Binder design against a BTB domain-containing protein

The target is a BTB domain-containing protein from Ictaluridae.

Target sequence: MNYYSYSSQLCDVIIEVEGTHFHAHRSVLCELSPYFRALFVRWNSPGQFIYTIPGVAQKIMKSIIQYGYSQRIRITRKNVQALLEAADYLLVEDIVHLCGQFLEK

Starting minibinder: MKILKIEKEGNKFLIEIFDGQIYARNENTGYRQMKFLDDEDDEDEDDEDYAEYFIPRKGQTEEDFELSLEVIKEVVKLLQ

In silico complex, binder last:
């Protein structure tokens, strides 16, 4: 327990992908992804909680989470297909559209 | 876990560092940034066909991104 009102700014969730833990803020993930928002509504336990997301590669989840914070993402020929599939799965509409844009250029 | 307050170019940043991740929040603009401390990924050479996209939230700009990144780089230097 921190010693006063840090809780709204501190990381309060862990996303586990391929055995790797990504610490994050629920508010950021909810804004990023209706999938995460629905997931967190379903599980409203207090304190930090670990959510395992199957079917998404570690590097791909890392990029998607970073996008949730900075609103920047790098799409490459190597990652575009996996990124599109993961964004579609996680309902990150912006990234789905950007992947389509990248593929048509 | 560390929490730092950094002021840069008239903006106040709240920096949070723990478990290999660093977060910056610009308290003046609300802009957020997150980086992994072990991320030395300069893979642009490995994949020639790439693009970087930025979809700013209302009122946010490329300058917000660049400033937050500069602040994070400063903090990383201090941690070394």
């Amino acid at each position: 327990m921190n010693y006063y009102s840090y809780s709204s700014q501190l990381c309060d969730v862990i996303i586990e992908v391929e055995g790797t833990h990504f610490h994050a803020h629920r508010s950021v993930l909810c804004e990023l992804s209706p999938y995460f928002r629905a997931l967190f509504v379903r599980w409203n336990s207090p304190g930090q909680f670990i959510y395992t997301i199957p079917g998404v590669a570690q590097k791909i989840m890392k990029s998607i989470i970073q996008y949730g914070y900075s609103q920047r993402i790098r799409i490459t020929r190597k990652n575009v297909q996996a990124l599109l599939e993961a964004a579609d799965y996680l309902l990150v509409e912006d990234i789905v559209h950007l992947c389509g844009q990248f593929l048509e250029k | 876990m560390k929490i730092l307050k950094i002021e840069k170019e008239g903006n106040k940043f709240l920096i949070e560092i723990f478990d290999g991740q660093i977060y910056a929040r610009n308290e003046n603009t609300g802009y957020r940034q997150m980086k992994f401390l072990d991320d030395e990924d300069d893979e642009d050479e490995d994949d020639e066909d790439y693009a970087e996209y930025f979809i700013p939230r209302k009122g946010q700009t490329e300058e917000d991104f660049e400033l937050s990144l500069e602040v994070i780089k400063e903090v990383v230097k201090l941690l070394q």

All structures and effects described here are computed predictions, and real binding may differ.

Round 1. Would Q21R with Y23V disrupt binding to the target?

Prediction: Yes, severely. Both sites lie in the binder's third strand. Arg21 keeps glutamine's hydrogen bond to the backbone of target His23. Tyr23 also bonds there and rests against target Cys11, His25 and Tyr69, but the smaller valine retains only Tyr69. Either mutation could be responsible, and the starting design remains the incumbent.

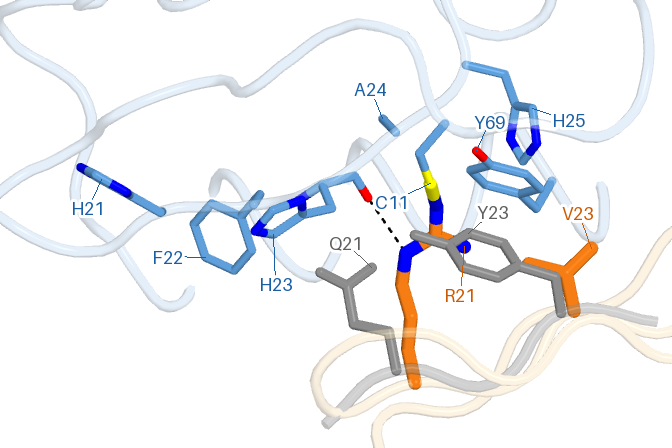
Q21R and Y23V near target Cys11, His23, His25 and Tyr69, with old side chains gray, new ones orange and target residues blue. The close-ups each come from a single predicted structure, whose polar contacts are dashed; only those that persist from model to model count as bonds in the text.

Round 2. Is Y23N with E62M a gain-of-affinity combination?

Prediction: No, affinity is about the same, so neither is kept. Binder Asn23 only grazes the tyrosine's partners, suggesting that the ring is dispensable. In the binder's helix, Met62 replaces glutamate's salt bridge to target Arg72 with packing against that residue.

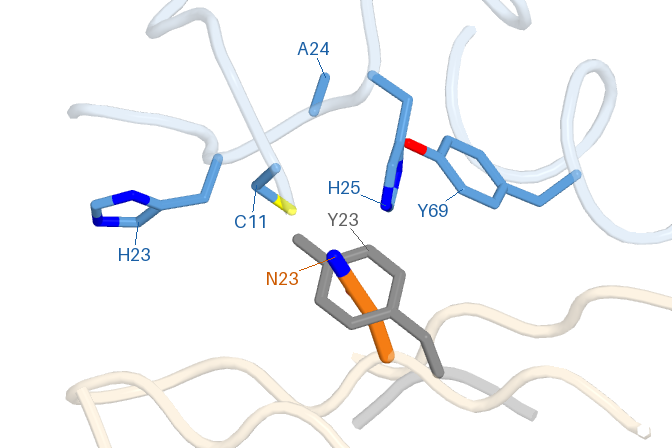
Y23N beside target Cys11, His23, His25 and Tyr69.

Round 3. Does the D39Y, F65V variant show enhanced affinity over the incumbent?

Prediction: No, diminished. In a binder loop, Tyr39 gives up aspartate's salt bridge to target Lys62, instead lying against Lys62, Ser63 and Gln66 and hydrogen bonding to Ser63. In the binder's helix, Val65 scarcely reaches target Arg72, on which phenylalanine rests. Lost charge pairing or lost packing could explain the decline.

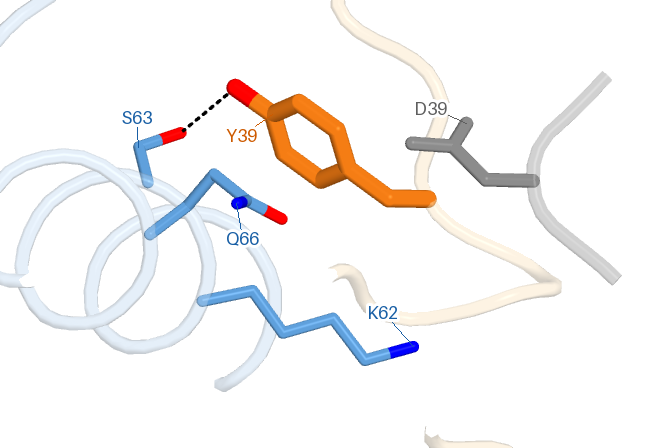
D39Y beside target Lys62, Ser63 and Gln66.

Round 4. Does the F54Y, E62S variant enhance binding to the target?

Prediction: No, it reduces binding. Tyr54, in the binder's fifth strand, sits against target Gln71 and Arg72 just as phenylalanine does, while binder Ser62 loses the salt bridge to Arg72. Methionine also loses that bridge without evident harm, so the missing charge alone seems an insufficient explanation.

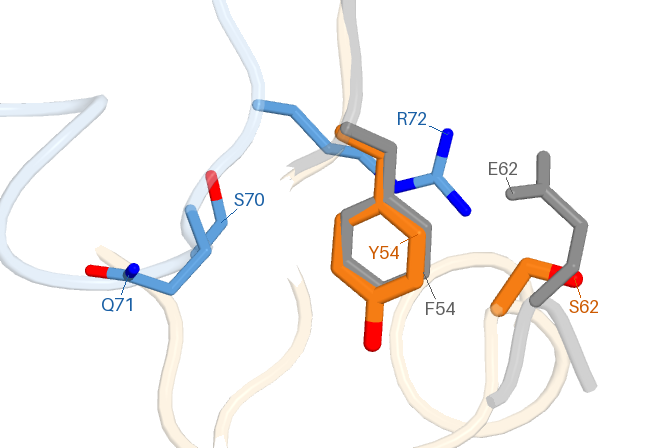
F54Y and E62S near target Ser70, Gln71 and Arg72.

Round 5. Do E16Y and R57Y make this a better binder?

Prediction: No, a far worse one, with no reliable placement on the target. In the incumbent, Glu16 in the second strand touches target Leu10 and hydrogen bonds to the backbone of Cys11. Binder loop residue Arg57 pairs with target Glu31 and bonds to Gly68, Tyr69 and Gln71. Tyrosine changes the charge and shape at both sites, and this round cannot separate the effects.

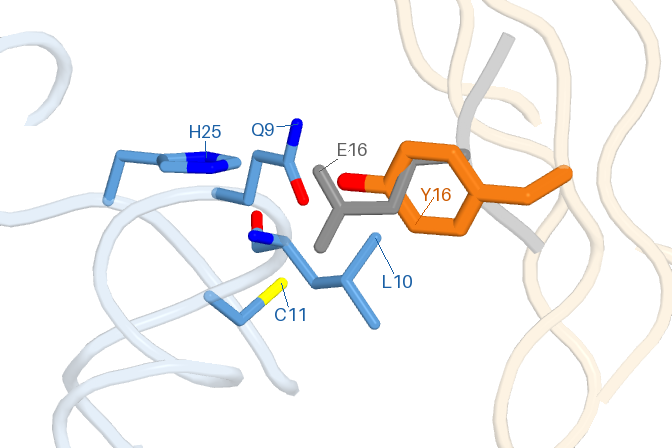
E16Y beside target Gln9, Leu10, Cys11 and His25.

Round 6. Consider R25F with D46E. Does the pair raise, lower or preserve binding?

Prediction: It lowers binding sharply. In the binder's third strand, Phe25 settles against target Gln9, which arginine only brushes. In a binder loop, Glu46 loses aspartate's salt bridge to target Lys78 despite having the same charge. Binder Asp19 also leaves target His23. The contacts do not clearly explain so large a drop.

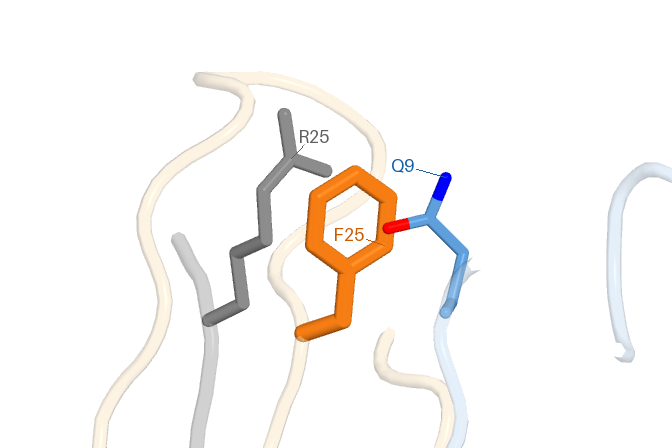
R25F beside target Gln9.

Round 7. Would D49G with R57Y disrupt binding to the target?

Prediction: No, binding looks undisturbed, and the incumbent stays. Gly49, in a binder loop, loses the salt bridge to target Lys105 but keeps the backbone hydrogen bond with Arg77, which needs no side chain. Binder Tyr57 holds on to target Gln71 alone. This tolerance points to E16Y as the likelier problem in round 5.

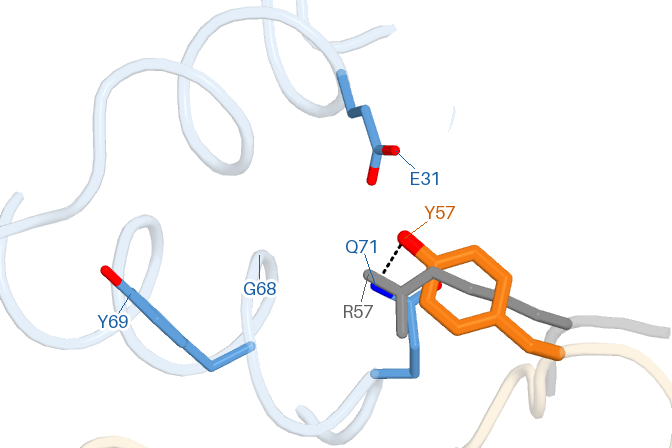
R57Y near target Glu31, Gly68, Tyr69 and Gln71.

Round 8. Is F18L with Y53F a gain-of-affinity combination?

Prediction: No, affinity is essentially unchanged, and neither is adopted. Leu18, in the binder's second strand, keeps phenylalanine's contact with target His23 and adds Cys11. Phe53, in the fifth strand, loses target Gln101 but preserves the backbone bond with Ile73 and the nonpolar packing on Ile75 and Leu98. The hydroxyl appears unnecessary.

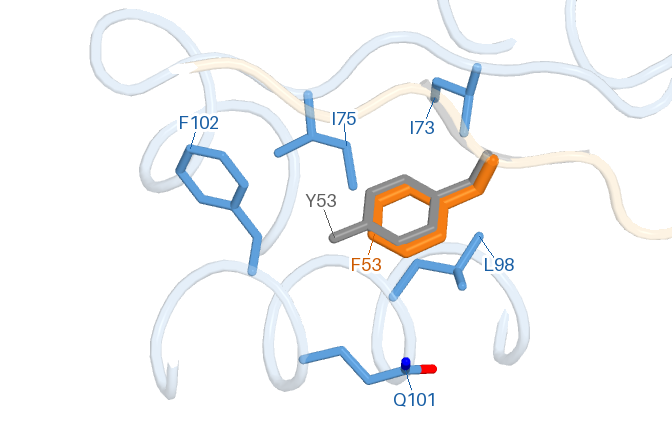
Y53F among target Ile73, Ile75, Leu98, Gln101 and Phe102.

Round 9. Does the F18V, Q21I variant show enhanced affinity over the incumbent?

Prediction: No, diminished. Binder Val18 still touches target His23, but Ile21 makes no lasting contact. Its nonpolar side chain cannot replace glutamine's hydrogen bond to the His23 backbone, a plausible cost, although the smaller residue at 18 may contribute.

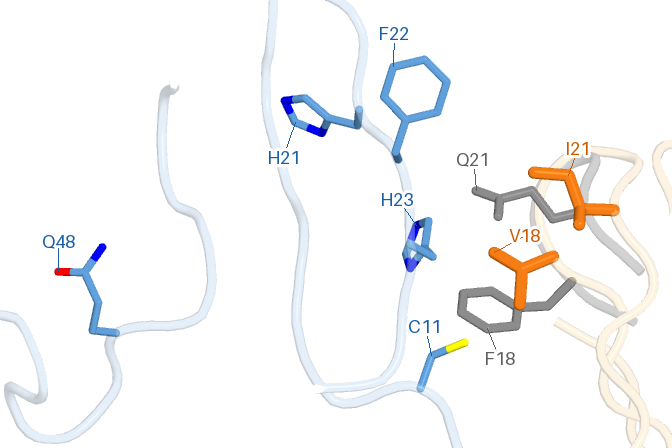
F18V and Q21I near target Cys11, Phe22 and His23.

Round 10. Does the E16W, D19Y variant enhance binding to the target?

Prediction: No, it greatly reduces binding, and no dependable complex emerges. Rings replace binder Glu16, which bonds to target Cys11, and loop residue Asp19, which bonds to target His23. Other variants lose the Asp19 contact harmlessly, so suspicion falls more on the bulky Trp16.

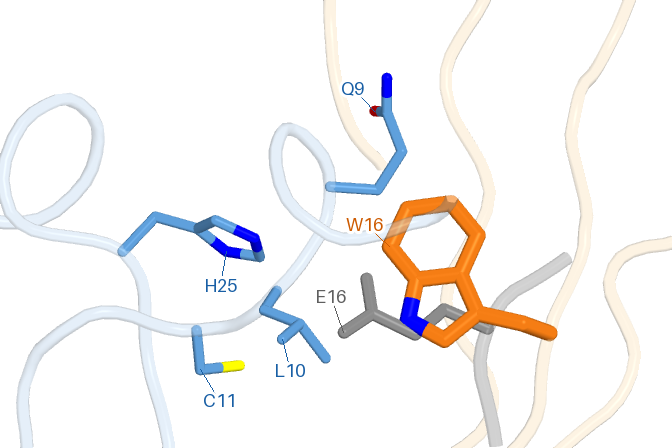
E16W beside target Gln9, Leu10, Cys11 and His25.

Round 11. Do L14F and E16Y make this a better binder?

Prediction: No, a much worse one. In the binder's second strand, Phe14 touches target Leu10, whereas leucine touches Gln9. Binder Tyr16 stays against Leu10 but trades the Cys11 backbone bond for one to target His25. Every aromatic tried at 16 accompanies a large loss, suggesting that glutamate suits this site better.

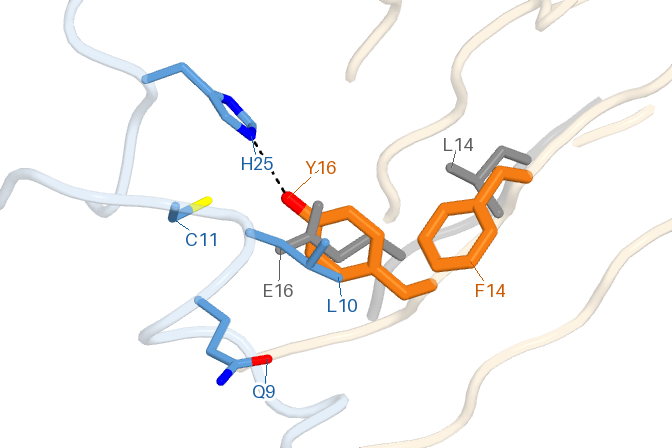
L14F and E16Y near target Gln9, Leu10, Cys11 and His25.

Round 12. Consider Y50E with R57D. Does the pair raise, lower or preserve binding?

Prediction: It roughly preserves binding, leaving the incumbent in place. In the binder's fifth strand, Glu50 swaps tyrosine's packing on target Arg74 for a salt bridge and still touches Thr76. Binder Asp57 loses arginine's bonds and puts a like charge near target Glu31. The changes may offset each other, or both sites may simply be tolerant.

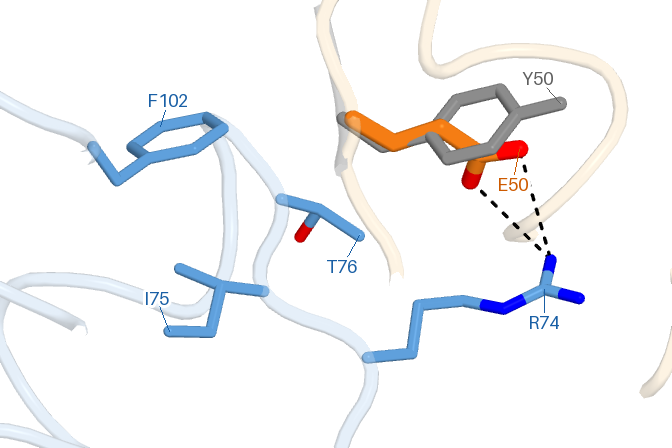
Y50E near target Arg74, Ile75 and Thr76.

Round 13. Would R25E with R32Q disrupt binding to the target?

Prediction: No, it enhances binding, and this variant becomes the incumbent. Binder Glu25 rests on target Ser8, where arginine only skims Gln9. In the binder's fourth strand, Gln32 keeps target Tyr69 but gives up Val28 and the salt bridge to Glu31. Elsewhere, binder Asp38 pairs with target Lys62. Removing two long, positive side chains may ease the fit, though neither mutation can be credited alone.

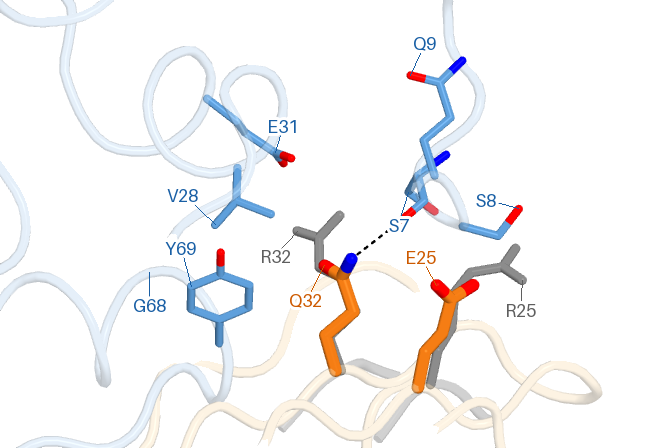
R25E and R32Q near target Ser8, Gln9, Val28, Glu31 and Tyr69.

Round 14. Is E25N with F54Y a gain-of-affinity combination?

Prediction: No, it reduces affinity relative to the new incumbent. Binder Asn25 exchanges contact with target Ser8 for a hydrogen bond to the Gln9 backbone. Binder Tyr54 again keeps target Gln71 and Arg72. F54Y now features in two setbacks, hinting that its hydroxyl is unwelcome, although the contacts do not show why.

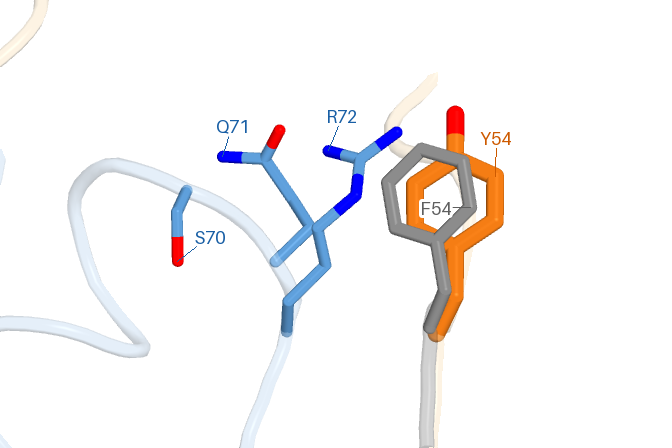
F54Y beside target Ser70, Gln71 and Arg72.

Round 15. Does the F18P, F65N variant show enhanced affinity over the incumbent?

Prediction: No, greatly diminished, with no trustworthy bound arrangement. The incumbent's Phe18 covers target Cys11 and His23, and its Phe65 leans on target Arg72. Proline lacks the backbone NH that strands use for pairing, and asparagine offers little nonpolar surface, so either could be damaging.

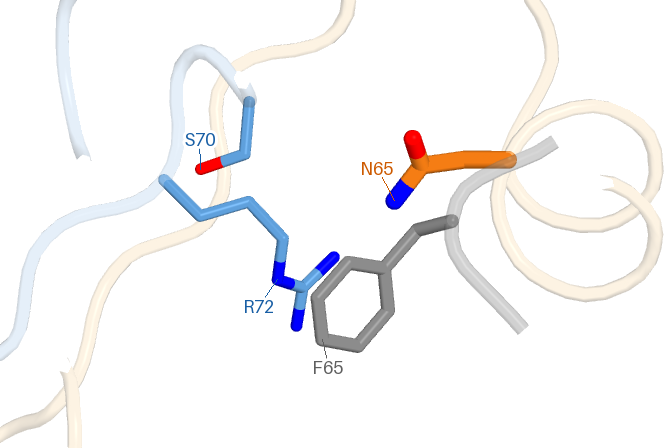
F65N overlaid on the incumbent's pose, near target Ser70 and Arg72.

Round 16. Does the Y23F, E52D variant enhance binding to the target?

Prediction: Yes, it enhances binding, and both mutations are kept. The incumbent's Tyr23 touches target His25 and Tyr69, while Phe23 also reaches Cys11, His23 and Ala24, perhaps seating better without the hydroxyl. In the binder's fifth strand, the shorter Asp52 keeps the salt bridge to target Arg74 but loses the one to Arg72. Binder Glu25 and Gln32 also gain bonds to the target's Gln9 backbone. The individual contributions remain unresolved.

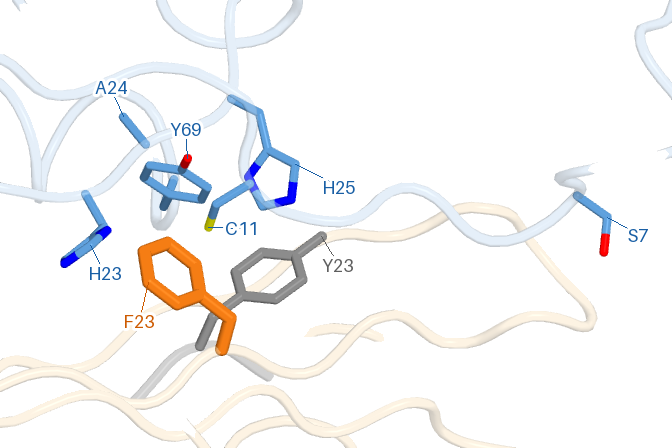
Y23F among target Cys11, His23, Ala24, His25 and Tyr69.

The best design overall carries Y23F, R25E, R32Q and E52D, and is predicted to bind better than the starting design.

Final sequence: MKILKIEKEGNKFLIEIFDGQIFAENENTGYQQMKFLDDEDDEDEDDEDYADYFIPRKGQTEEDFELSLEVIKEVVKLLQ

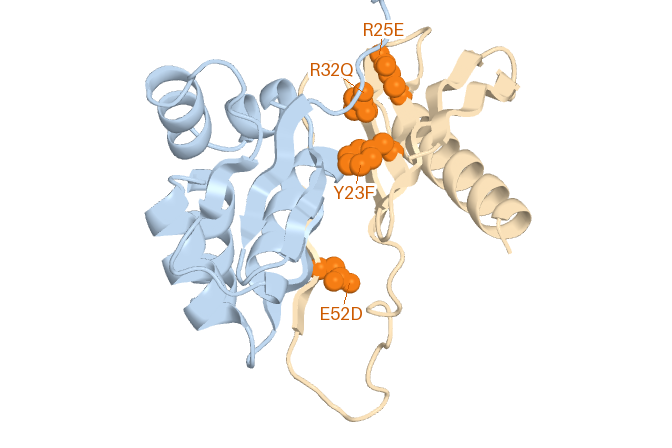
The final complex, with the target pale blue, the binder pale orange and side chains that differ from the start as orange spheres.

What does this target want from a binder? Because mutations come in pairs, preferences at single positions are inferences. Around target Leu10, Cys11 and His23, the predictions favor binder Glu16 and Gln21 for hydrogen bonds to the backbone, phenylalanine or leucine at 18, and phenylalanine at 23. Nearby, they favor Glu25 and Gln32 together over the two arginines.

Along target Gln71 to Arg77, the modelled interface rests on backbone bonds from binder positions 49, 51, 53 and 55. The predictions favor retaining a ring at 53 against target Ile75 and Leu98, phenylalanines at 54 and 65 against Arg72, and an acid at 52 facing Arg74. Binder positions 49, 50 and 57 appear forgiving, so a salt bridge is not necessarily essential.

The predictions argue most strongly against aromatics at binder position 16. More tentatively, they disfavor proline or valine at 18, replacing Gln21, phenylalanine at 25, tyrosine at 54 and small side chains at 65.